# Mutating a nanobody against a putative alkylhydroperoxidase

The nanobody covered a mostly helical surface of a putative alkylhydroperoxidase from Actinomycetes, where small residues and exposed backbone lay among charged side chains. All structures and binding outcomes here were predicted by computer, and none was measured.

Target sequence: MARIALRDPATMTPRERELYDLFPINLVRAMLVADPDITEAFLRQGNALQNAALSPALRELTILRVAALTGCDYERHHHEPRAKQVGVPDQDIAAATTGDLSALDPTQAALLRYAEECVTQQKADAATFEAARAALGEEGTAIATMLIGHYVLNAIFAENLEVDVDQRPPDWSAADNTGRARREER

Starting nanobody: EVQLQASGGGFVQPGGSLRLSCAASGYTGGIVVMGWFRQAPGKEREFVSAIRTVLRGKTYYADSVKGRFTISRDNSKNTVYLQMNSLRAEDTATYYCAPLRSLYGVAEVSEYKYWGQGTQVTVSS

Co-folded model of the target and the binder:
């Protein structure tokens, strides 16, 4: 049960309703308690990361690793199904959660070790950073670093406010449609 | 990958004290919890205590040891300690430390995949 009263969908303002309808989950109900402008900015950043040049498999594995490192059941609940939806094998999903990275391919392992050190040390060791940069390139490393930070923010918010997991998996179709349009324009 | 060295076991009389140590070496970057478990002859391995190895070091205890055992850490040595006071015959077991690379299921034995060699604690007159 959440530590604060979540926005009630029945009493939302039109602006709040518009934002909630983009992604109608308990996390958005919680963020709307703070501010609709903050909520909109968070949703736009999350959507940009969903559509960035980092592959869907690398994205979801990174999110699941961050969730496990921070103990965020909310992130796990939402992103385990998402990882399956984008084609991540069950054994790789389990590896991201357990931290046994030995079965992952070298690019996945380099990225997840980088995520581990970002979360647990704030600043990854030079060798770990260089392995990530070699595997992902500079653009990929910058995207991954933003992704890691975004989901640490999300974990702090969801865990401290004790946001209840949603009873149904979220509908990712809006993010998927936007991503296809952006990739086709490039 | 990670190596664990558990030590400090021994023979002690009821009411006595022991301090166990668990030193981690090798790759530790993904470890966020160190747990202590014990196994008496003929029994299942059971949770004793755990400590987060990052941030403030939140501690966890099985009900059977609360108030008698204290877990602590020295991050400069990658070592956790279990101070066991007011020992009873029922505390006799092999004690194992194990790392956890997630914050899910901190007290669940099935979540821990890597086990070091145990250290024997015997509480007897």
């Amino acid at each position: 049960m959440a530590r604060i009263a979540l926005r009630d969908p029945a009493t939302m303002t039109p602006r709040e309703r518009e934002l909630y309808d983009l992604f109608p989950i308990n996390l958005v109900r919680a963020m709307l308690v703070a501010d609709p402008d903050i909520t909109e900015a968070f949703l736009r950043q999350g959507n940009a990361l969903q559509n960035a040049a980092l592959s869907p498999a690398l994205r979801e594995l990174t999110i699941l690793r961050v969730a496990a490192l921070t103990g965020c059941d909310y992130e796990r609940h939402h992103h385990e199904p998402r990882a399956k939806q984008v084609g991540v094998p069950d054994q790789d999903i389990a590896a991201a959660t357990t931290g046994d990275l030995s079965a992952l391919d070298p690019t996945q392992a380099a990225l997840l070790r980088y995520a581990e050190e970002c979360v647990t040390q704030q600043k990854a060791d030079a060798a770990t950073f260089e392995a990530a940069r070699a595997a992902l390139g500079e653009e990929g490393t910058a995207i991954a670093t933003m992704l890691i930070g975004h989901y640490v923010l999300n974990a702090i918010f969801a865990e401290n406010l004790e946001v209840d997991v949603d009873q149904r998996p979220p509908d990712w179709s809006a993010a998927d449609n936007t991503g296809r349009a952006r990739r086709e324009e490039r | 990958e990670v190596q664990l060295q558990a030590s400090g076991g021994g023979f002690v009389q009821p009411g006595g004290s022991l301090r166990l140590s668990c030193a981690a070496s090798g790759y530790t970057g993904g470890i966020v919890v160190m747990g202590w478990f014990r196994q008496a002859p003929g029994k299942e391995r059971e949770f004793v205590s755990a400590i987060r190895t990052v941030l403030r070091g939140k501690t966890y205890y099985a009900d059977s040891v609360k108030g008698r055992f204290t877990i602590s850490r020295d991050n400069s040595k990658n070592t956790v300690y279990l101070q066991m006071n007011s020992l009873r015959a029922e505390d006799t077991a092999t004690y194992y430390c194990a790392p956890l690379r997630s914050l899910y299921g901190v007290a669940e034995v099935s979540e821990y995949k890597y086990w070091g060699q145990g250290t024997q604690v015997t509480v007897s007159s």

Residues were numbered sequentially along each chain, not by an antibody scheme. Each mutant was made from, and compared with, the best design so far, called the parent.

## 1. Positions 29 and 103

With alanine in place of Gly29 (CDR1) and glycine in place of Leu103 (CDR3), the nanobody was more likely to bind, by the model. Ala29 kept the backbone hydrogen bond to the target's Thr120 and added contact with its Glu117. Gly103 gave up leucine's contacts with target residues Leu69, Thr70 and Gly71 but still bonded to Ala68, backbone to backbone. Neither mutation could be credited alone, and both were carried forward.

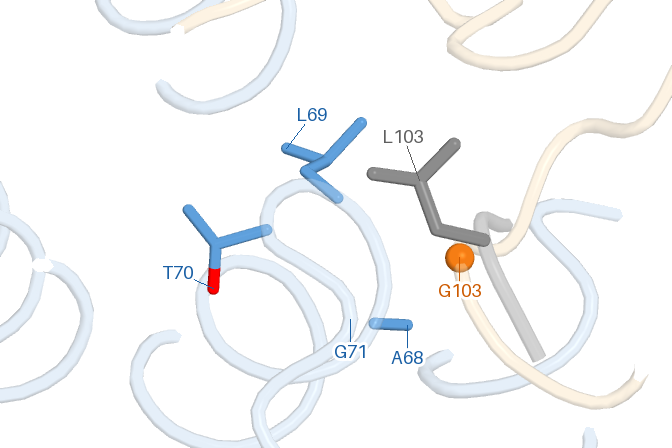
Glycine in place of Leu103 near Ala68, Leu69, Thr70 and Gly71, with the old side chain gray, the new residue orange and target residues blue. Each close-up shows one of several predicted models, with close polar atoms joined by dashes; the discussion ignores those that don't recur across predictions.

## 2. Positions 32 and 101

Alanine in place of Val32 (CDR1) and asparagine in place of Arg101 (CDR3) made binding more likely, by the model. Ala32 still touched the target's Leu69. Asn101 retained the backbone bond to the target's Arg65, while arginine's bond to Gly99 and salt bridge to Glu116 disappeared. Removing a positive charge beside Arg65 may have outweighed those losses. The binder's Arg52 also gained a bond to the target's Thr70 backbone. This mutant became the parent.

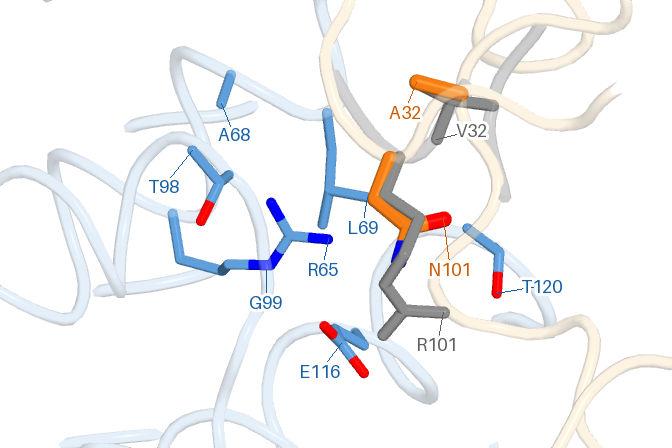
Alanine in place of Val32 and asparagine in place of Arg101, near the target's Arg65, Leu69, Gly99 and Glu116.

## 3. Positions 27 and 56

The mutant with arginine in place of Tyr27 (CDR1) and tyrosine in place of Arg56 (CDR2) was more likely to bind, by the model. Tyr27 had hydrogen-bonded to the target's Glu116. Arg27 formed salt bridges with Glu116 and Glu117 and bonded to the backbone of Arg113, which plausibly offset the like charge of that target residue. Position 56 only grazed the target's Glu159, before and after. Both mutations were kept.

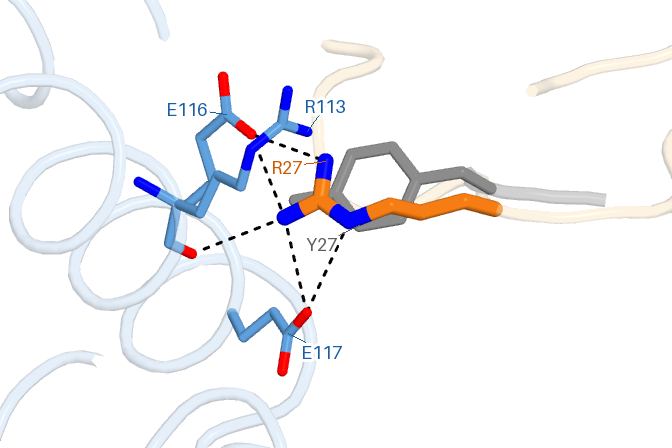
Arginine in place of Tyr27, with the target's Arg113, Glu116 and Glu117.

## 4. Positions 32 and 56

Valine in place of Ala32 and arginine in place of Tyr56, both reversions, left the nanobody far less likely to bind, by the model. Val32 still met the target's Leu69, and Arg56 found no stable partner. The binder's Arg52, however, lost its hold on the target's Gly71 and Glu159. The damage may thus have been indirect, through a shift of CDR2. The parent stayed.

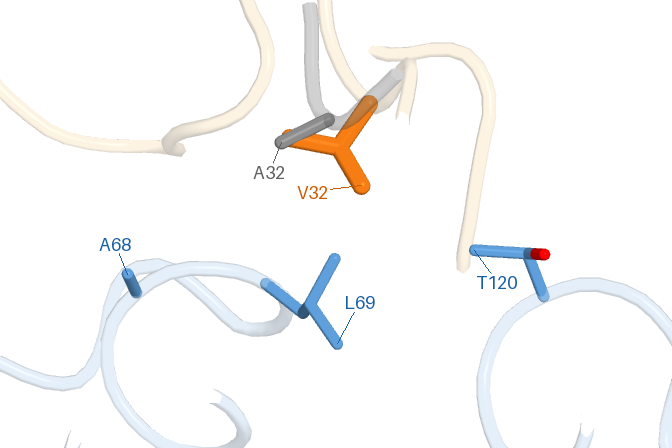
Valine in place of Ala32, beside the target's Ala68, Leu69 and Thr120.

## 5. Positions 27 and 103

Binding became far less likely, by the model, with glycine in place of Arg27 and valine in place of Gly103. Glycine had no side chain to reach the target's glutamates. Val103 preserved the bond to the target's Ala68 and touched its Gly71, but the binder's Arg52 and Tyr104 lost backbone bonds to Thr70 and Ala67, respectively. Lost charge pairing and local crowding could each have contributed. Neither mutation was kept.

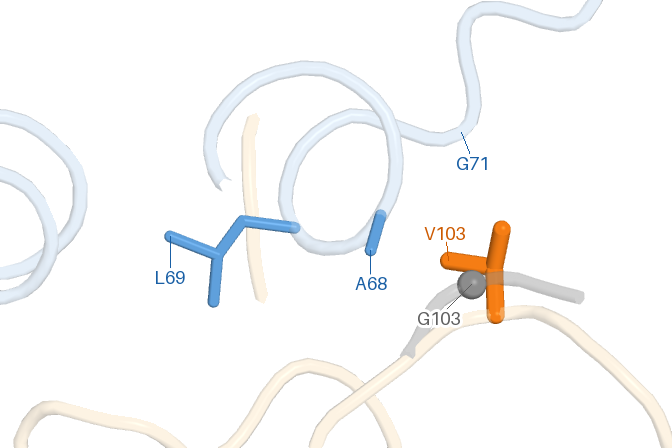
Valine in place of Gly103, near the target's Ala68, Leu69 and Gly71.

## 6. Positions 101 and 102

With aspartate in place of Asn101 and glutamine in place of Ser102 (CDR3), the mutant was about as likely to bind as the parent, by the model. The bond from position 101 to the target's Arg65 survived, as suited one made through the binder's backbone. Gln102 rested against the target's Thr97, which serine had only brushed. The added contact brought no net gain, and the parent remained.

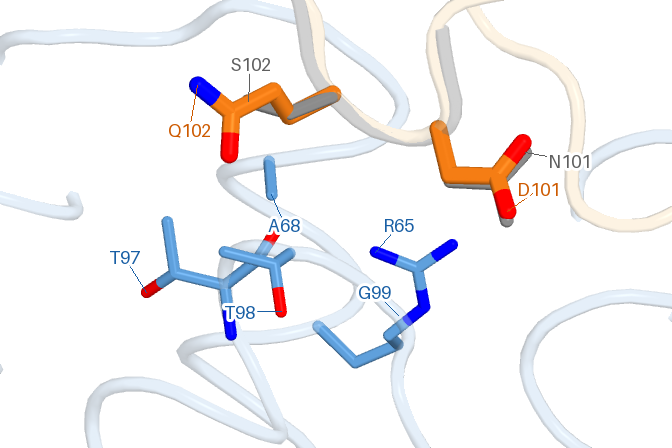
Aspartate in place of Asn101 and glutamine in place of Ser102, near the target's Arg65, Ala68 and Thr97.

## 7. Positions 27 and 56

Lysine in place of Arg27, together with arginine in place of Tyr56, made the nanobody less likely to bind, by the model. Although still positive, Lys27 made no lasting contact, suggesting that the target's Glu116 and Glu117 suited arginine's longer reach and broad guanidinium group. Arg56 formed a salt bridge with the target's Glu159 this time, but the pair was still dropped.

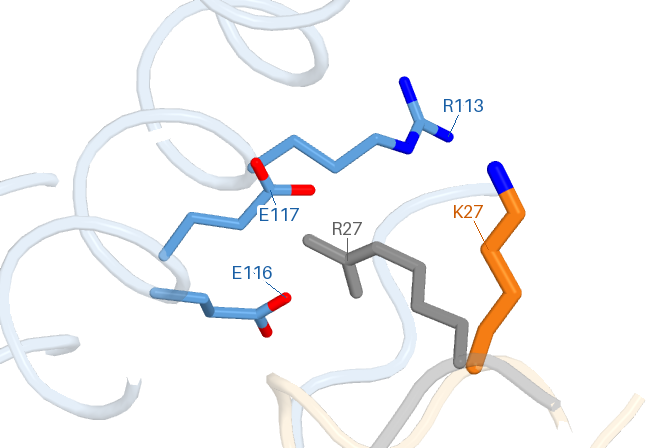
Lysine in place of Arg27, with the target's Arg113, Glu116 and Glu117.

## 8. Positions 102 and 104

A mutant carrying leucine in place of Ser102 and glutamate in place of Tyr104 (CDR3) was far less likely to bind, by the model. Tyr104 had bonded to the target backbone at Ala67, Ala68 and Cys72 while nestling against Gly71, Asp73, Arg76 and Thr97. Glutamate traded this for a salt bridge to Arg76 and an unfavorable approach to Asp73. Leu102's contacts with the target's Ala68 and Thr97 apparently could not compensate. The parent was retained.

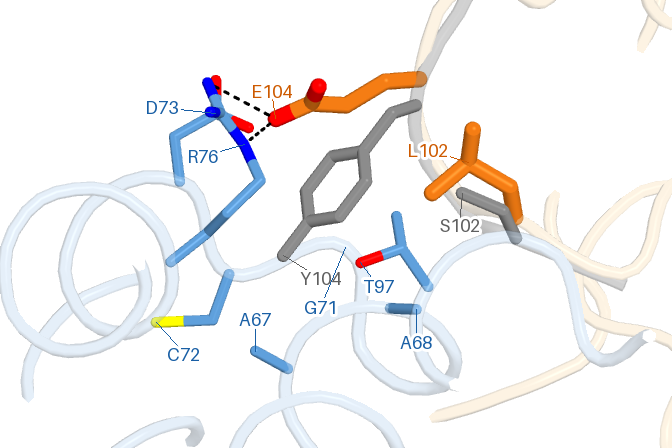
Leucine in place of Ser102 and glutamate in place of Tyr104, near the target's Ala68, Asp73, Arg76 and Thr97.

## 9. Positions 52 and 102

Tryptophan in place of Arg52 (CDR2) and glutamine in place of Ser102 made binding far less likely, by the model. Arg52 had bonded to the target backbone at Thr70 and Gly71 and paired with Glu159; the uncharged tryptophan merely leaned on Thr70. Gln102 again met the target's Thr97 and had been tolerated in mutant 6, so position 52 was the likelier cause. The mutant was set aside.

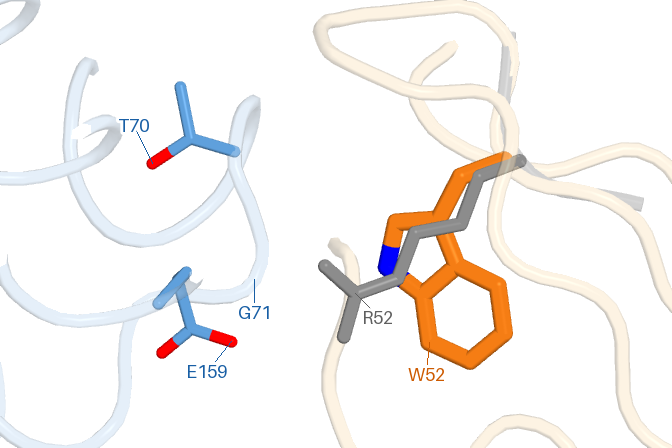
Tryptophan in place of Arg52, with the target's Thr70, Gly71 and Glu159.

## 10. Positions 27 and 101

The nanobody was less likely to bind, by the model, with asparagine in place of Arg27 and proline in place of Asn101. Short and neutral, Asn27 held none of arginine's contacts. Pro101 maintained the backbone bond to the target's Arg65 and added contact with Thr98, while the binder's Arg52 came away from the target's Gly71. The outcome fitted a preference for Arg27, though proline's share was unresolved. The parent stood.

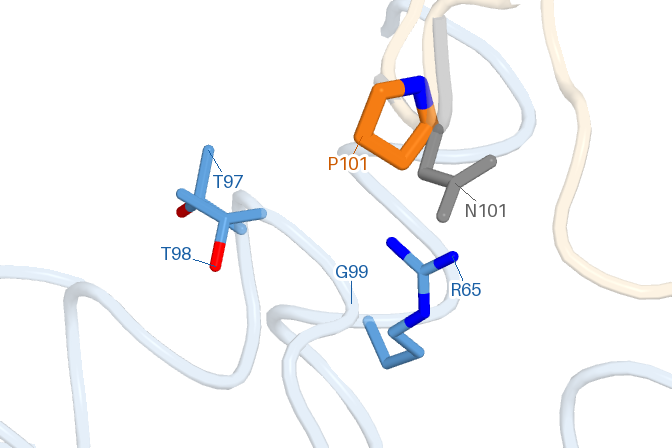
Proline in place of Asn101, near the target's Arg65, Thr97, Thr98 and Gly99.

## 11. Positions 30 and 52

Leucine in place of Gly30 (CDR1) and lysine in place of Arg52 gave a mutant far less likely to bind, by the model. Leu30 lost glycine's backbone bond to the target's Arg65 and made only glancing contacts. Lys52 bonded to the target's Thr70 but missed Gly71 and Glu159, suggesting that charge alone could not replace arginine's several hydrogen-bond donors. Both mutations were discarded.

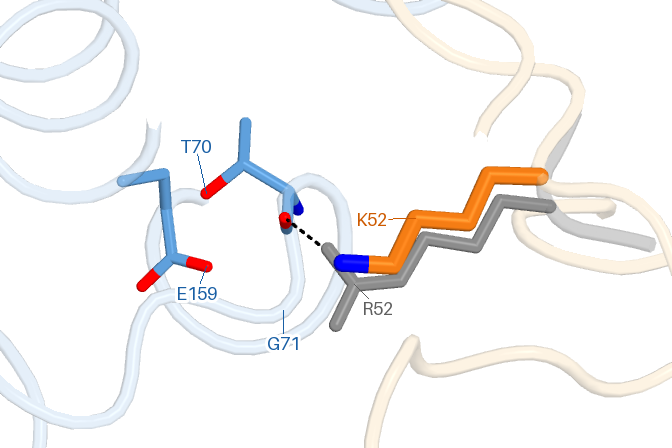
Lysine in place of Arg52, with the target's Thr70, Gly71 and Glu159.

## 12. Positions 29 and 31

With valine in place of Ala29 and leucine in place of Ile31, both in CDR1, binding was far less likely, by the model. Val29 kept the bond to the target's Thr120 and exchanged contact with Glu116 for Gln121. Position 31 lost a faint touch on Thr120, and the binder's Arg27 lost its bond to the target's Arg113. These modest changes did not readily explain so large a drop. The parent was unchanged.

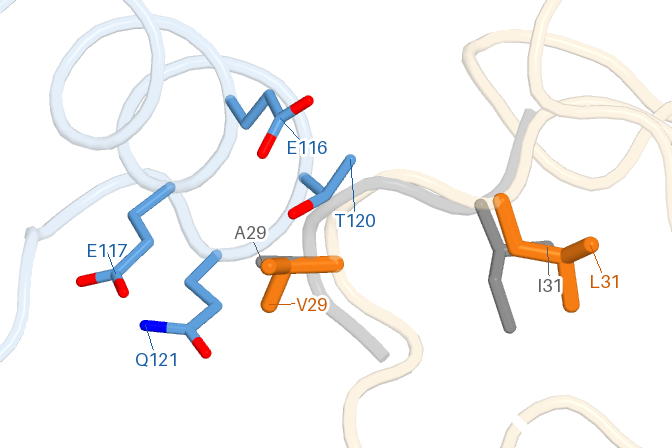
Valine in place of Ala29 and leucine in place of Ile31, near the target's Glu116, Glu117, Thr120 and Gln121.

## 13. Positions 30 and 104

Aspartate in place of Gly30 and arginine in place of Tyr104 left the mutant far less likely to bind, by the model. The complex could not be placed reliably, so no new contacts could be read. Gly30 had bonded to the target's Arg65, and Tyr104 had sat among its Ala67, Cys72 and Arg76; disturbing either site might have been responsible. Neither mutation went forward.

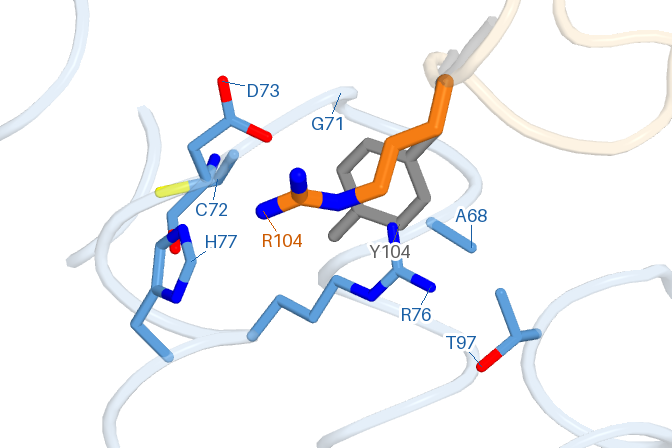
Arginine in place of Tyr104, laid onto the parent's pose near the target's Cys72, Asp73, Arg76 and His77.

## 14. Positions 103 and 104

The combination of asparagine in place of Gly103 and glutamate in place of Tyr104 was less likely to bind, by the model. Asn103 bonded to the target's Ala68 backbone and touched Gly71. Glu104 again paired with the target's Arg76 beside the like-charged Asp73, without tyrosine's backbone bonds. The drop was smaller than in mutant 8, so the accompanying mutation seemed to matter. The parent was kept.

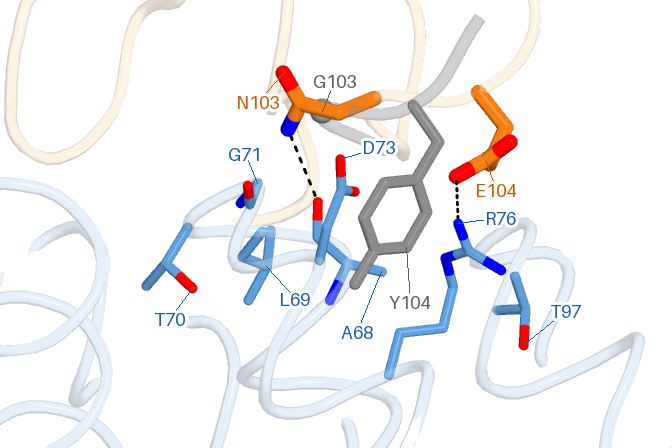
Asparagine in place of Gly103 and glutamate in place of Tyr104, near the target's Ala68, Gly71, Asp73 and Arg76.

## 15. Positions 30 and 102

Arginine in place of Gly30 and asparagine in place of Ser102 made binding less likely, by the model. Arg30 retained the bond to the target's Arg65 and added one to the Gly99 backbone, while Asn102 bonded to the Thr97 backbone. The binder's Arg27, though, lost its bond to the target's Arg113 and its salt bridge to Glu117, perhaps a greater cost than those gains. This pair was also dropped.

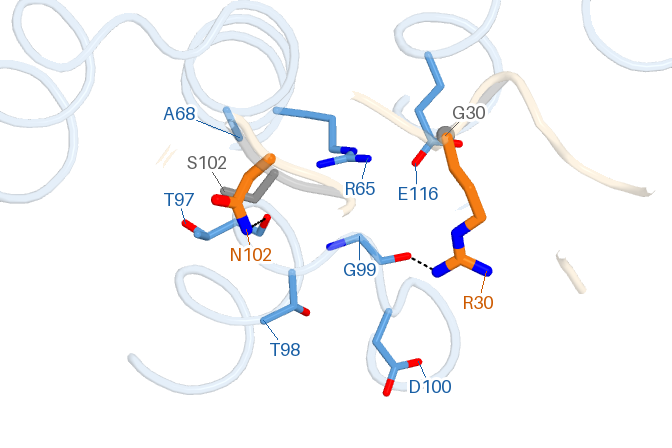
Arginine in place of Gly30 and asparagine in place of Ser102, near the target's Arg65, Thr97 and Gly99.

## The best design

Mutant 3 was the best overall and far more likely to bind than the starting nanobody, by the model. Its confidently predicted interface came with the mutations to Arg27, Ala29, Ala32, Tyr56, Asn101 and Gly103.

Final nanobody: EVQLQASGGGFVQPGGSLRLSCAASGRTAGIAVMGWFRQAPGKEREFVSAIRTVLYGKTYYADSVKGRFTISRDNSKNTVYLQMNSLRAEDTATYYCAPLNSGYGVAEVSEYKYWGQGTQVTVSS

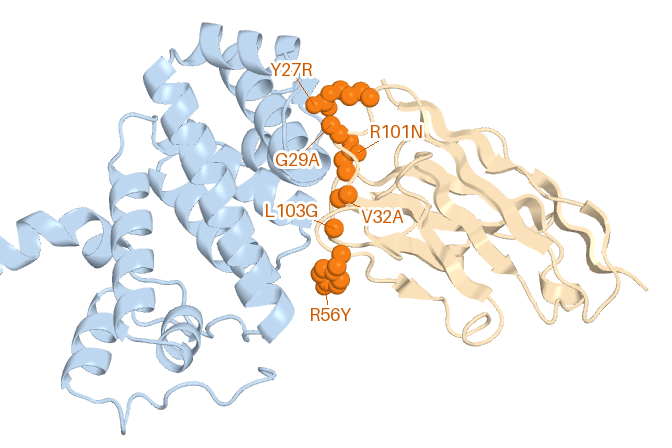
The final complex, with the target pale blue, the binder pale orange and side chains that differ from the start as orange spheres.

## What this target wants from a binder

Because mutations came in pairs, each preference remained an inference. The predictions favored three main binder side chains: Arg27 against the target's Glu116 and Glu117, Arg52 spanning its Thr70 and Gly71 backbone and Glu159, and Tyr104 lying between its Ala67–Cys72 stretch and Arg76. The binder's Val54 and Leu55, never varied, added nonpolar contact around the target's Thr70.

Elsewhere the predictions favored small binder residues: Ala29, Gly30 and Gly103, bonding through their backbones to the target's Thr120, Arg65 and Ala68, respectively, and Ala32 against its Leu69. Asparagine or aspartate suited binder position 101, and the favored design kept Ile31 and Tyr56 despite their faint contacts.

The predictions argued against lysine as a substitute for either arginine, a charged residue at 104, and added bulk at 30. New contacts elsewhere did not make up for weakening the three main side chains' hold.